# Reviewing a minibinder against a bacterial restriction endonuclease

The starting design was an 84-residue minibinder aimed at a restriction endonuclease from Pseudomonadota, or possibly one domain of it.

Target sequence: MAWTEIEAYLAAMPPYEFQELVGSLLKAMGYHVAWIAPPGKGGGTDIIAYNDPLGTRPPRIKVQVKRNANSPRIDVRDMRSFMAVLGEGDVGLFVALSGFTKDADYEARQSHRRINLIDARKLLGLWTAHYAQLDDVARTRMPLKPVWFLAGDE

Starting binder: GLITEKLPDGTVKLSQKFLLDDNDDNDFSFSITFNNPKFKRFKEVIEEMKEHIKNKGYTDKQTKVGLEFIEKVIEEYEKLKAQQ

Modelled complex:
């Protein structure tokens, strides 16, 4: 199964390469990625994106990225820190390869802000779903080939 | 150094990688993308970059290079704006 191989690949990716991978995915999904900042103490990349290349349409999208799949899952404290940097009308996108605790997920759902959580499996799903829209440079960061097999062979 | 990528659609990406720590693979890299002069949110993004650098728990060295990157970005944006 390719998932274990892909998970190891993502976990081994240098931080710069991973933040560029996430930026490329957002671009392939139709967002304009305005800026990417490296992590400070405690980790995590911050991205600012917009719904259009001119930045004229709300909402602004603020993205936090935590690469290390072996770190603890994102907890309520982490989620509240992320929520604190969202401005009025912002949409939050939290990408974490380690995933989210149930309490962190609940905290995000209870917020009147729109917060979307992306774990490693959802990240791979988005990457594969938007692979055709990635430019050639982006595809080199995690190149994929389709493998055909009969549906329902479980 | 500063890397400038100009795409066929007029989009400009500025990025810079800083090597601040030689005992780890700690890539310290900033990037910004805009379609100057059509990008309406440039000042907003610059202010958010400044706020991020002040509040994200960066070291003094990380803060210094982040602010230097912002200065370079502003200079490049104004050059591209003046070409219009």
């Amino acid at each position: 199964m390719a998932w274990t191989e892909i998970e190891a690949y993502l976990a081994a990716m240098p931080p710069y390469e991973f933040q560029e991978l996430v930026g490329s995915l957002l671009k392939a999904m139709g967002y304009h990625v305005a800026w990417i900042a490296p992590p400070g103490k405690g980790g995590g990349t911050d991205i600012i994106a917009y719904n259009d290349p001119l930045g004229t349409r709300p909402p602004r999208i603020k993205v936090q990225v935590k690469r290390n799949a072996n770190s603890p899952r994102i907890d309520v404290r982490d989620m509240r820190s992320f929520m604190a940097v969202l401005g009025e009308g912002d949409v939050g996108l939290f990408v974490a390869l380690s995933g989210f605790t149930k309490d962190a997920d609940y905290e995000a759902r209870q917020s009147h802000r729109r917060i979307n959580l992306i774990d490693a499996r959802k990240l791979l799903g988005l990457w594969t779903a938007h692979y055709a829209q990635l430019d050639d440079v982006a595809r080199t960061r995690m190149p994929l080939k389709p493998v055909w097999f009969l549906a329902g062979d479980e | 150094g500063l890397i400038t990528e100009k795409l066929p659609d007029g989009t400009v990406k500025l990025s810079q990688k800083f090597l601040l720590d030689d005992n780890d693979d700690n890539d310290f890299s900033f990037s910004i993308t805009f379609n100057n002069p059509k990008f309406k949110r440039f000042k907003e993004v610059i202010e958010e970059m400044k706020e991020h650098i002040k509040n994200k728990g960066y070291t003094d060295k990380q803060t210094k290079v982040g602010l230097e990157f912002i200065e370079k970005v502003i200079e490049e944006y104004e050059k591209l704006k003046a070409q219009q």

All structures here were computed, and the verdicts came from predictions of the interface, not from measured affinities.

The binder's third strand paired with the target's strand at A34 and I36. Its first helix lay across target W35 and Y50, forming salt bridges with target D46, R60 and K62, while the preceding loop met target L54. Each trial altered the best design so far, called the template.

## D25E/S31F

The D25E/S31F variant was predicted to bind more tightly than the starting design, and became the template. Binder S31 had offered only backbone hydrogen bonding to target I36. Phenylalanine kept this and laid its ring against target I36 and E20, while binder E25 just grazed target P15. The added buried surface plausibly helped, although the substitutions were not separated.

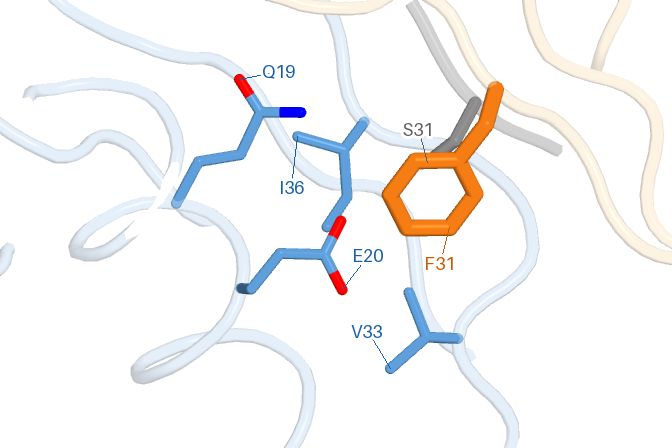
S31F beside target Q19, E20, V33 and I36, with the old side chain gray, the new one orange and the target blue. Only one of the repeated predictions is pictured each time, with dashes for its possible hydrogen bonds; a bond that most other predictions lack is treated as absent in the text.

## K13R/E25L/F28N

With K13R/E25L/F28N, the computed verdict was a large impairment. No reliable pose emerged. Binder F28 had rested on target P38, so replacing its ring with a small amide may have mattered, but the changes near target E20 and P15 could also have contributed.

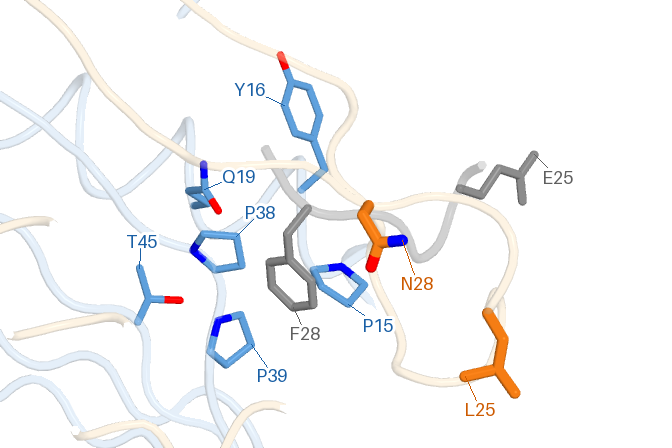
F28N and E25L laid onto the earlier pose, near target P15, Y16, P38 and P39.

## E48Q

E48Q was predicted to leave binding about unchanged, so the template stayed. Binder E48, in the first helix, had formed salt bridges with target R60 and K62. Glutamine still touched target I48 and hydrogen-bonded to target K62, suggesting that a neutral polar group could substitute for the charge.

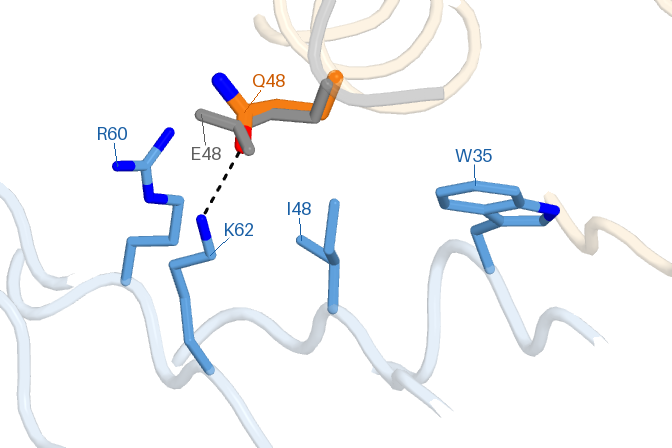
E48Q among target W35, I48, R60 and K62.

## N26I/S29F/R41W

Given N26I/S29F/R41W, the binder was expected to bind far worse. Binder N26 and S29 had lain by target P15 and Y16, while binder R41 had touched target Y50 and hydrogen-bonded to the backbone of target G55. The more hydrophobic replacements yielded no dependable pose, leaving the cause unresolved.

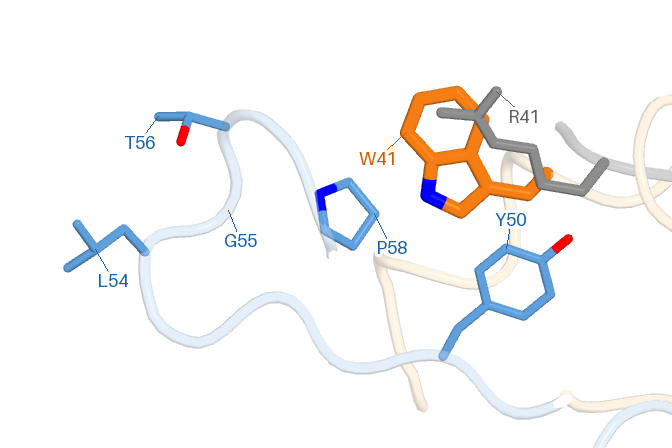
R41W near target Y50, L54, G55 and T56.

## D27Q/K40P/E68D

The D27Q/K40P/E68D variant was modelled as binding more tightly, and became the template. Binder D27 had only brushed target Y16, whereas glutamine settled against it and hydrogen-bonded to target E20. In the binder's loop, proline exchanged a backbone hydrogen bond with target L54 for nonpolar contact with that residue. Binder position 68 stayed off the interface.

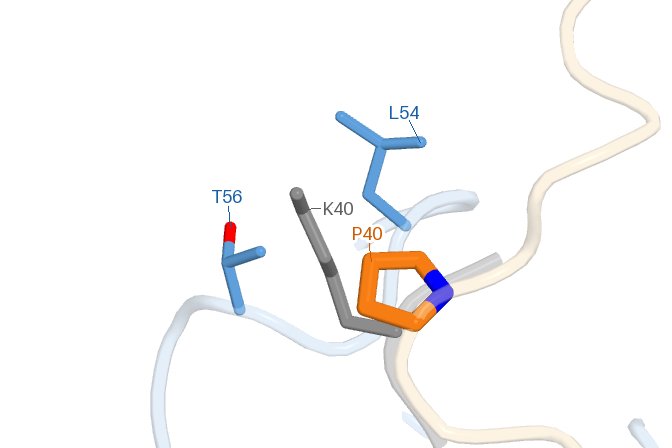
K40P beside target L54 and T56.

## Q27D

Reverting with Q27D brought a large predicted impairment. Aspartate lost the contacts with target Y16 and E20, and the salt bridge from binder K13 to target E20 also disappeared. This isolated glutamine's value in the template, probably because it could reach and donate a hydrogen bond to a carboxylate that aspartate would repel.

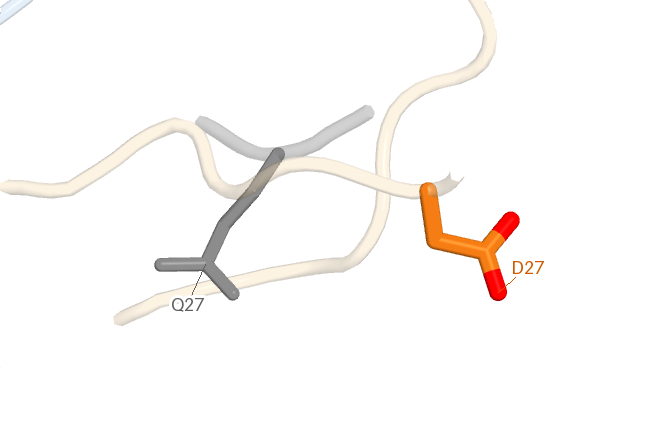
Q27D with the old binder laid onto the new pose, and no target residue near enough to draw.

## F31E

Against the template, F31E was predicted to give a poorer binder. Binder F31 had covered target V33 and I36. Glutamate still touched target I36, but lost V33 and brought a negative charge close to target E20, a likely penalty on top of losing the ring.

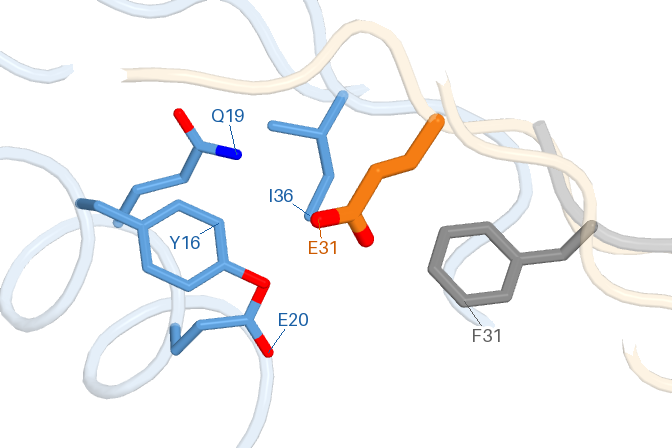
F31E near target Y16, Q19, E20 and I36, with the old binder laid onto the new pose.

## E25Q/S29Y/V45L

With E25Q/S29Y/V45L, the binder was expected to bind worse. The pose shifted, and binder Q25 lost contact with target Y16. Binder Y29 reached that ring but gave up serine's hydrogen bonds to target E20 and I36. In the helix, binder L45 touched target I48 in place of Y50. Extra bulk may have displaced the binder, though no substitution could be singled out.

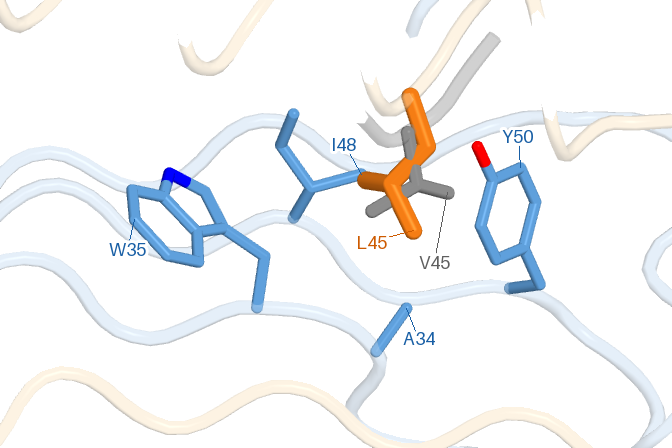
V45L among target A34, W35, I48 and Y50.

## F30W/F31H

The F30W/F31H variant was predicted to bind less tightly than the template. Binder position 30 moved from target W35 to P38. Binder H31 hydrogen-bonded to target E20 but no longer covered target V33. The new polar contact apparently did not repay the disturbed nonpolar fit.

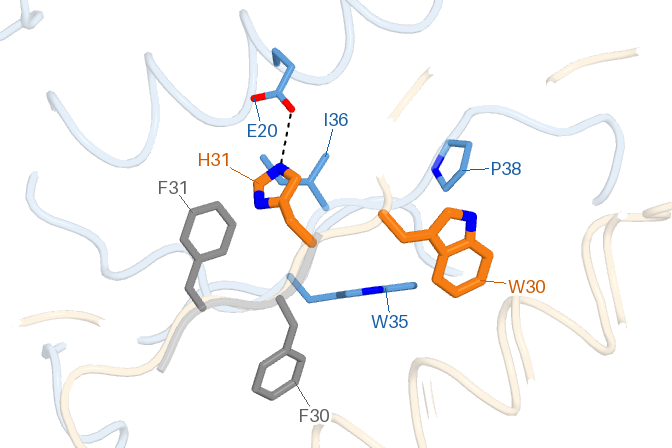
F30W and F31H near target E20, W35, I36 and P38, with the old binder laid onto the new pose.

## E48R

For E48R, the computed verdict was a large impairment. The binder adopted a different pose, in which arginine had no lasting target contact. Since neutral glutamine had been tolerated, repulsion from target R60 and K62, perhaps with added bulk, explained this better than the lost salt bridges alone.

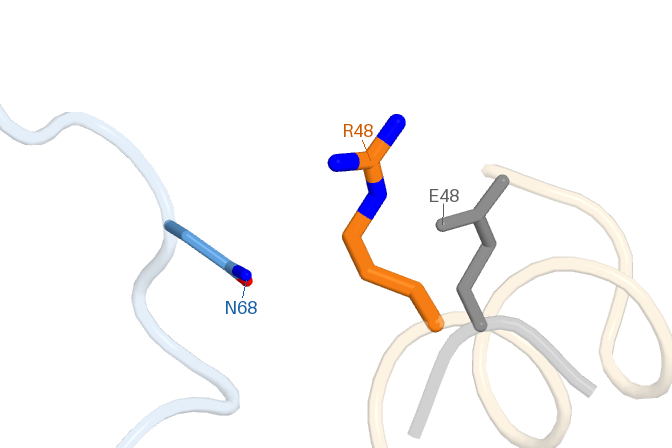
E48R near target N68, with the old binder laid onto the new pose.

## P40L

P40L was predicted to leave a poorer binder. Proline had nestled against target L54, whereas leucine restored the backbone hydrogen bond and the contact with target T56 seen with the original lysine. Proline's restraint of the binder loop may have been worth more than that bond.

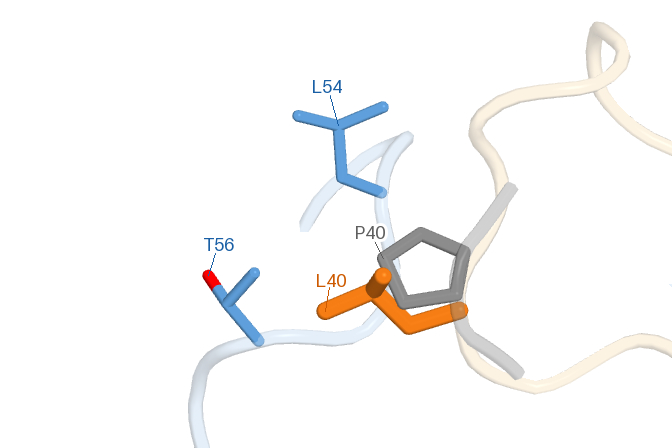
P40L beside target L54 and T56.

## F39A

Given F39A, the binder was expected to bind far worse. Its loop phenylalanine had sat against target Y50 and L54. Alanine reached neither and the pose shifted, suggesting that the ring anchored this end of the interface.

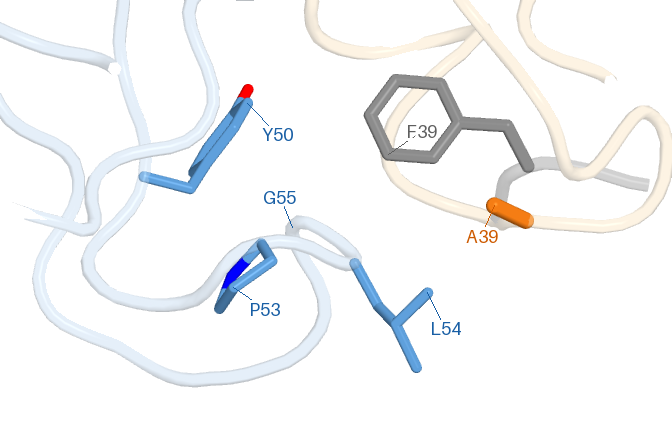
F39A near target Y50, P53, L54 and G55.

## K13N/E44Y/Y58V

The K13N/E44Y/Y58V variant was predicted to bind far less tightly, and had no credible pose. The substitutions removed the side chains linking binder K13 to target E20, binder E44 to target Y50 and R60, and binder Y58 to the target's P38–G40 loop. Their separate costs remained unknown.

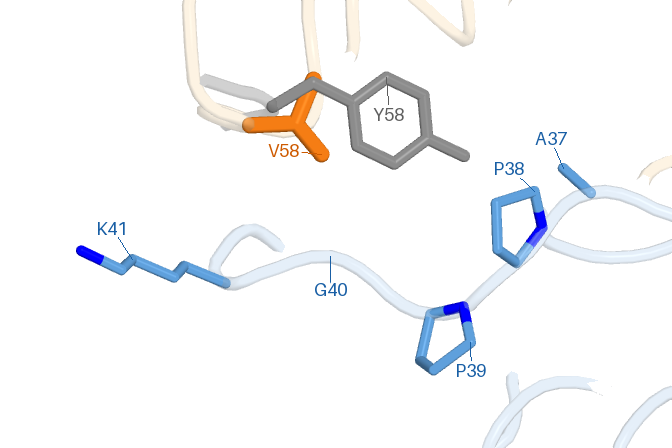
Y58V laid onto the earlier pose, beside the target segment from A37 to K41.

## N26Q

With N26Q, the computed verdict was a large improvement, and the variant became the template. Both amides lay against target P38. Elsewhere, binder K17 gained contact with target Y16, binder Y58 settled against target P38, and binder E48 replaced E44 in hydrogen-bonding to target Y50. The longer side chain may have adjusted the seating, but the contacts did not explain so large a gain.

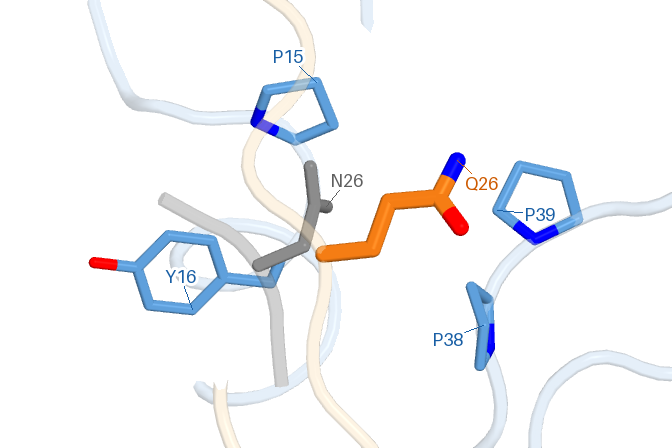
N26Q near target P15, Y16, P38 and P39.

## F28M/K56W

F28M/K56W was predicted to make a poorer binder. Binder M28 kept contact with target A37 but lost P38. At the end of the first helix, binder W56 reached target P38 and retained backbone bonding to target K41, but forfeited lysine's salt bridge to target D46. Either loss could have been responsible.

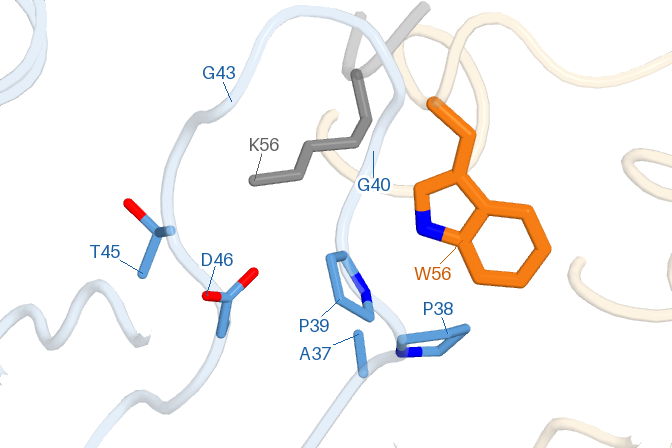
K56W near target P38, P39, G40 and D46.

## Q27E/K56S

Given Q27E/K56S, the binder was expected to bind far worse. Binder E27 still lay against target Y16, but faced target E20 with a like charge instead of a hydrogen bond. Binder S56 kept its backbone bonding while losing target G40 and the D46 salt bridge. Both changes plausibly suited this acidic surface poorly.

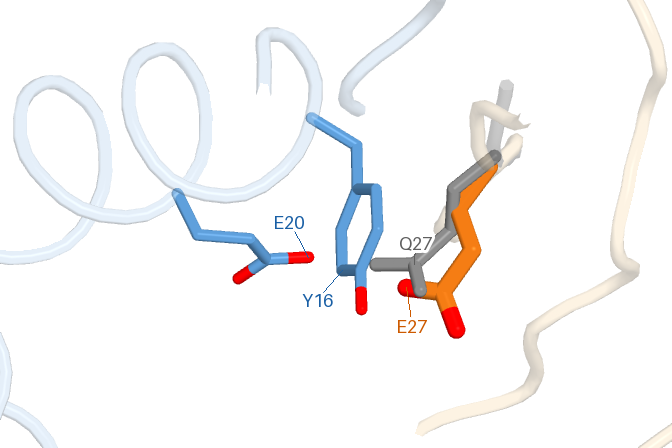
Q27E beside target Y16 and E20.

## F18L

The F18L variant was predicted to bind about as tightly as the template, which was retained. Binder F18, on the second strand, had touched target P38, and leucine fell short of it. That contact seemed dispensable, perhaps because other binder residues surrounded the proline.

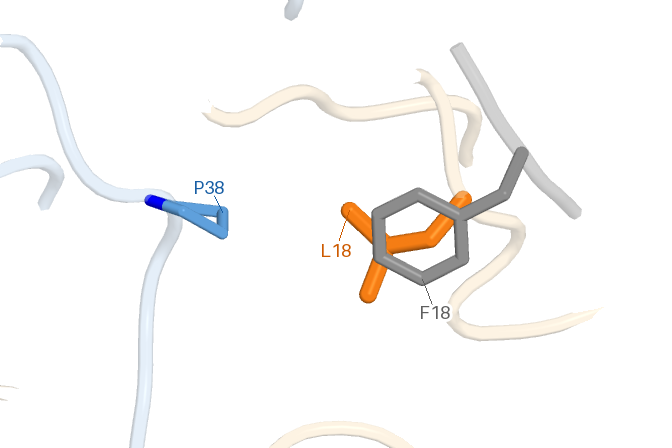
F18L beside target P38.

## F28M/H52S

For F28M/H52S, the computed verdict was a large impairment. Binder M28 now touched target W35 and P38, losing A37. Binder H52 had lain against target W35, whereas serine left it and hydrogen-bonded to the backbone of target T45. Losing the histidine ring may have hurt, but neither substitution was tried alone.

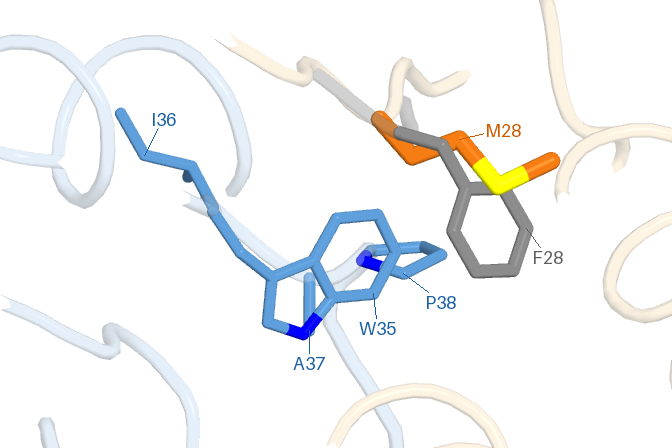
F28M among target W35, I36, A37 and P38.

## The final design and what the target favors

The best design came from the N26Q trial and carried D25E/N26Q/D27Q/S31F/K40P/E68D. It was predicted to bind far better than the start, with a confidently modelled interface.

Final binder: GLITEKLPDGTVKLSQKFLLDDNDEQQFSFFITFNNPKFPRFKEVIEEMKEHIKNKGYTDKQTKVGLDFIEKVIEEYEKLKAQQ

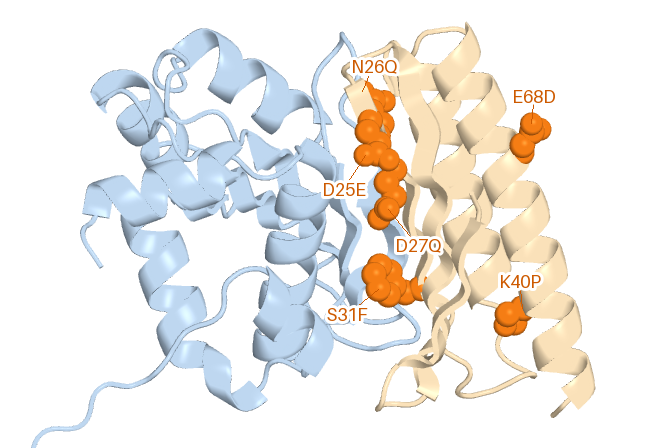
The final complex, with the target pale blue, the binder pale orange and side chains differing from the start as orange spheres.

The predictions favored a binder strand paired with target A34–I36 and supported by nonpolar side chains. The clearest cases were binder F31 over target V33 and I36, and binder F39 against target L54, with proline preferred to leucine at binder position 40. Binder F30, M49 and H52 covered target W35, and binder F28 and Y58 flanked target P38, though their individual contributions were not isolated.

Among polar residues, the predictions favored glutamine at binder positions 26 and 27, the latter donating a hydrogen bond to target E20. Binder position 48 accepted glutamate or glutamine. Binder K13 and K56, paired with target E20 and D46, appeared worth keeping, although they were only replaced in combinations.

The main things to avoid were acidic side chains at binder positions 27 and 31 near target E20, arginine facing target R60 and K62, and shrinking binder F39 to alanine.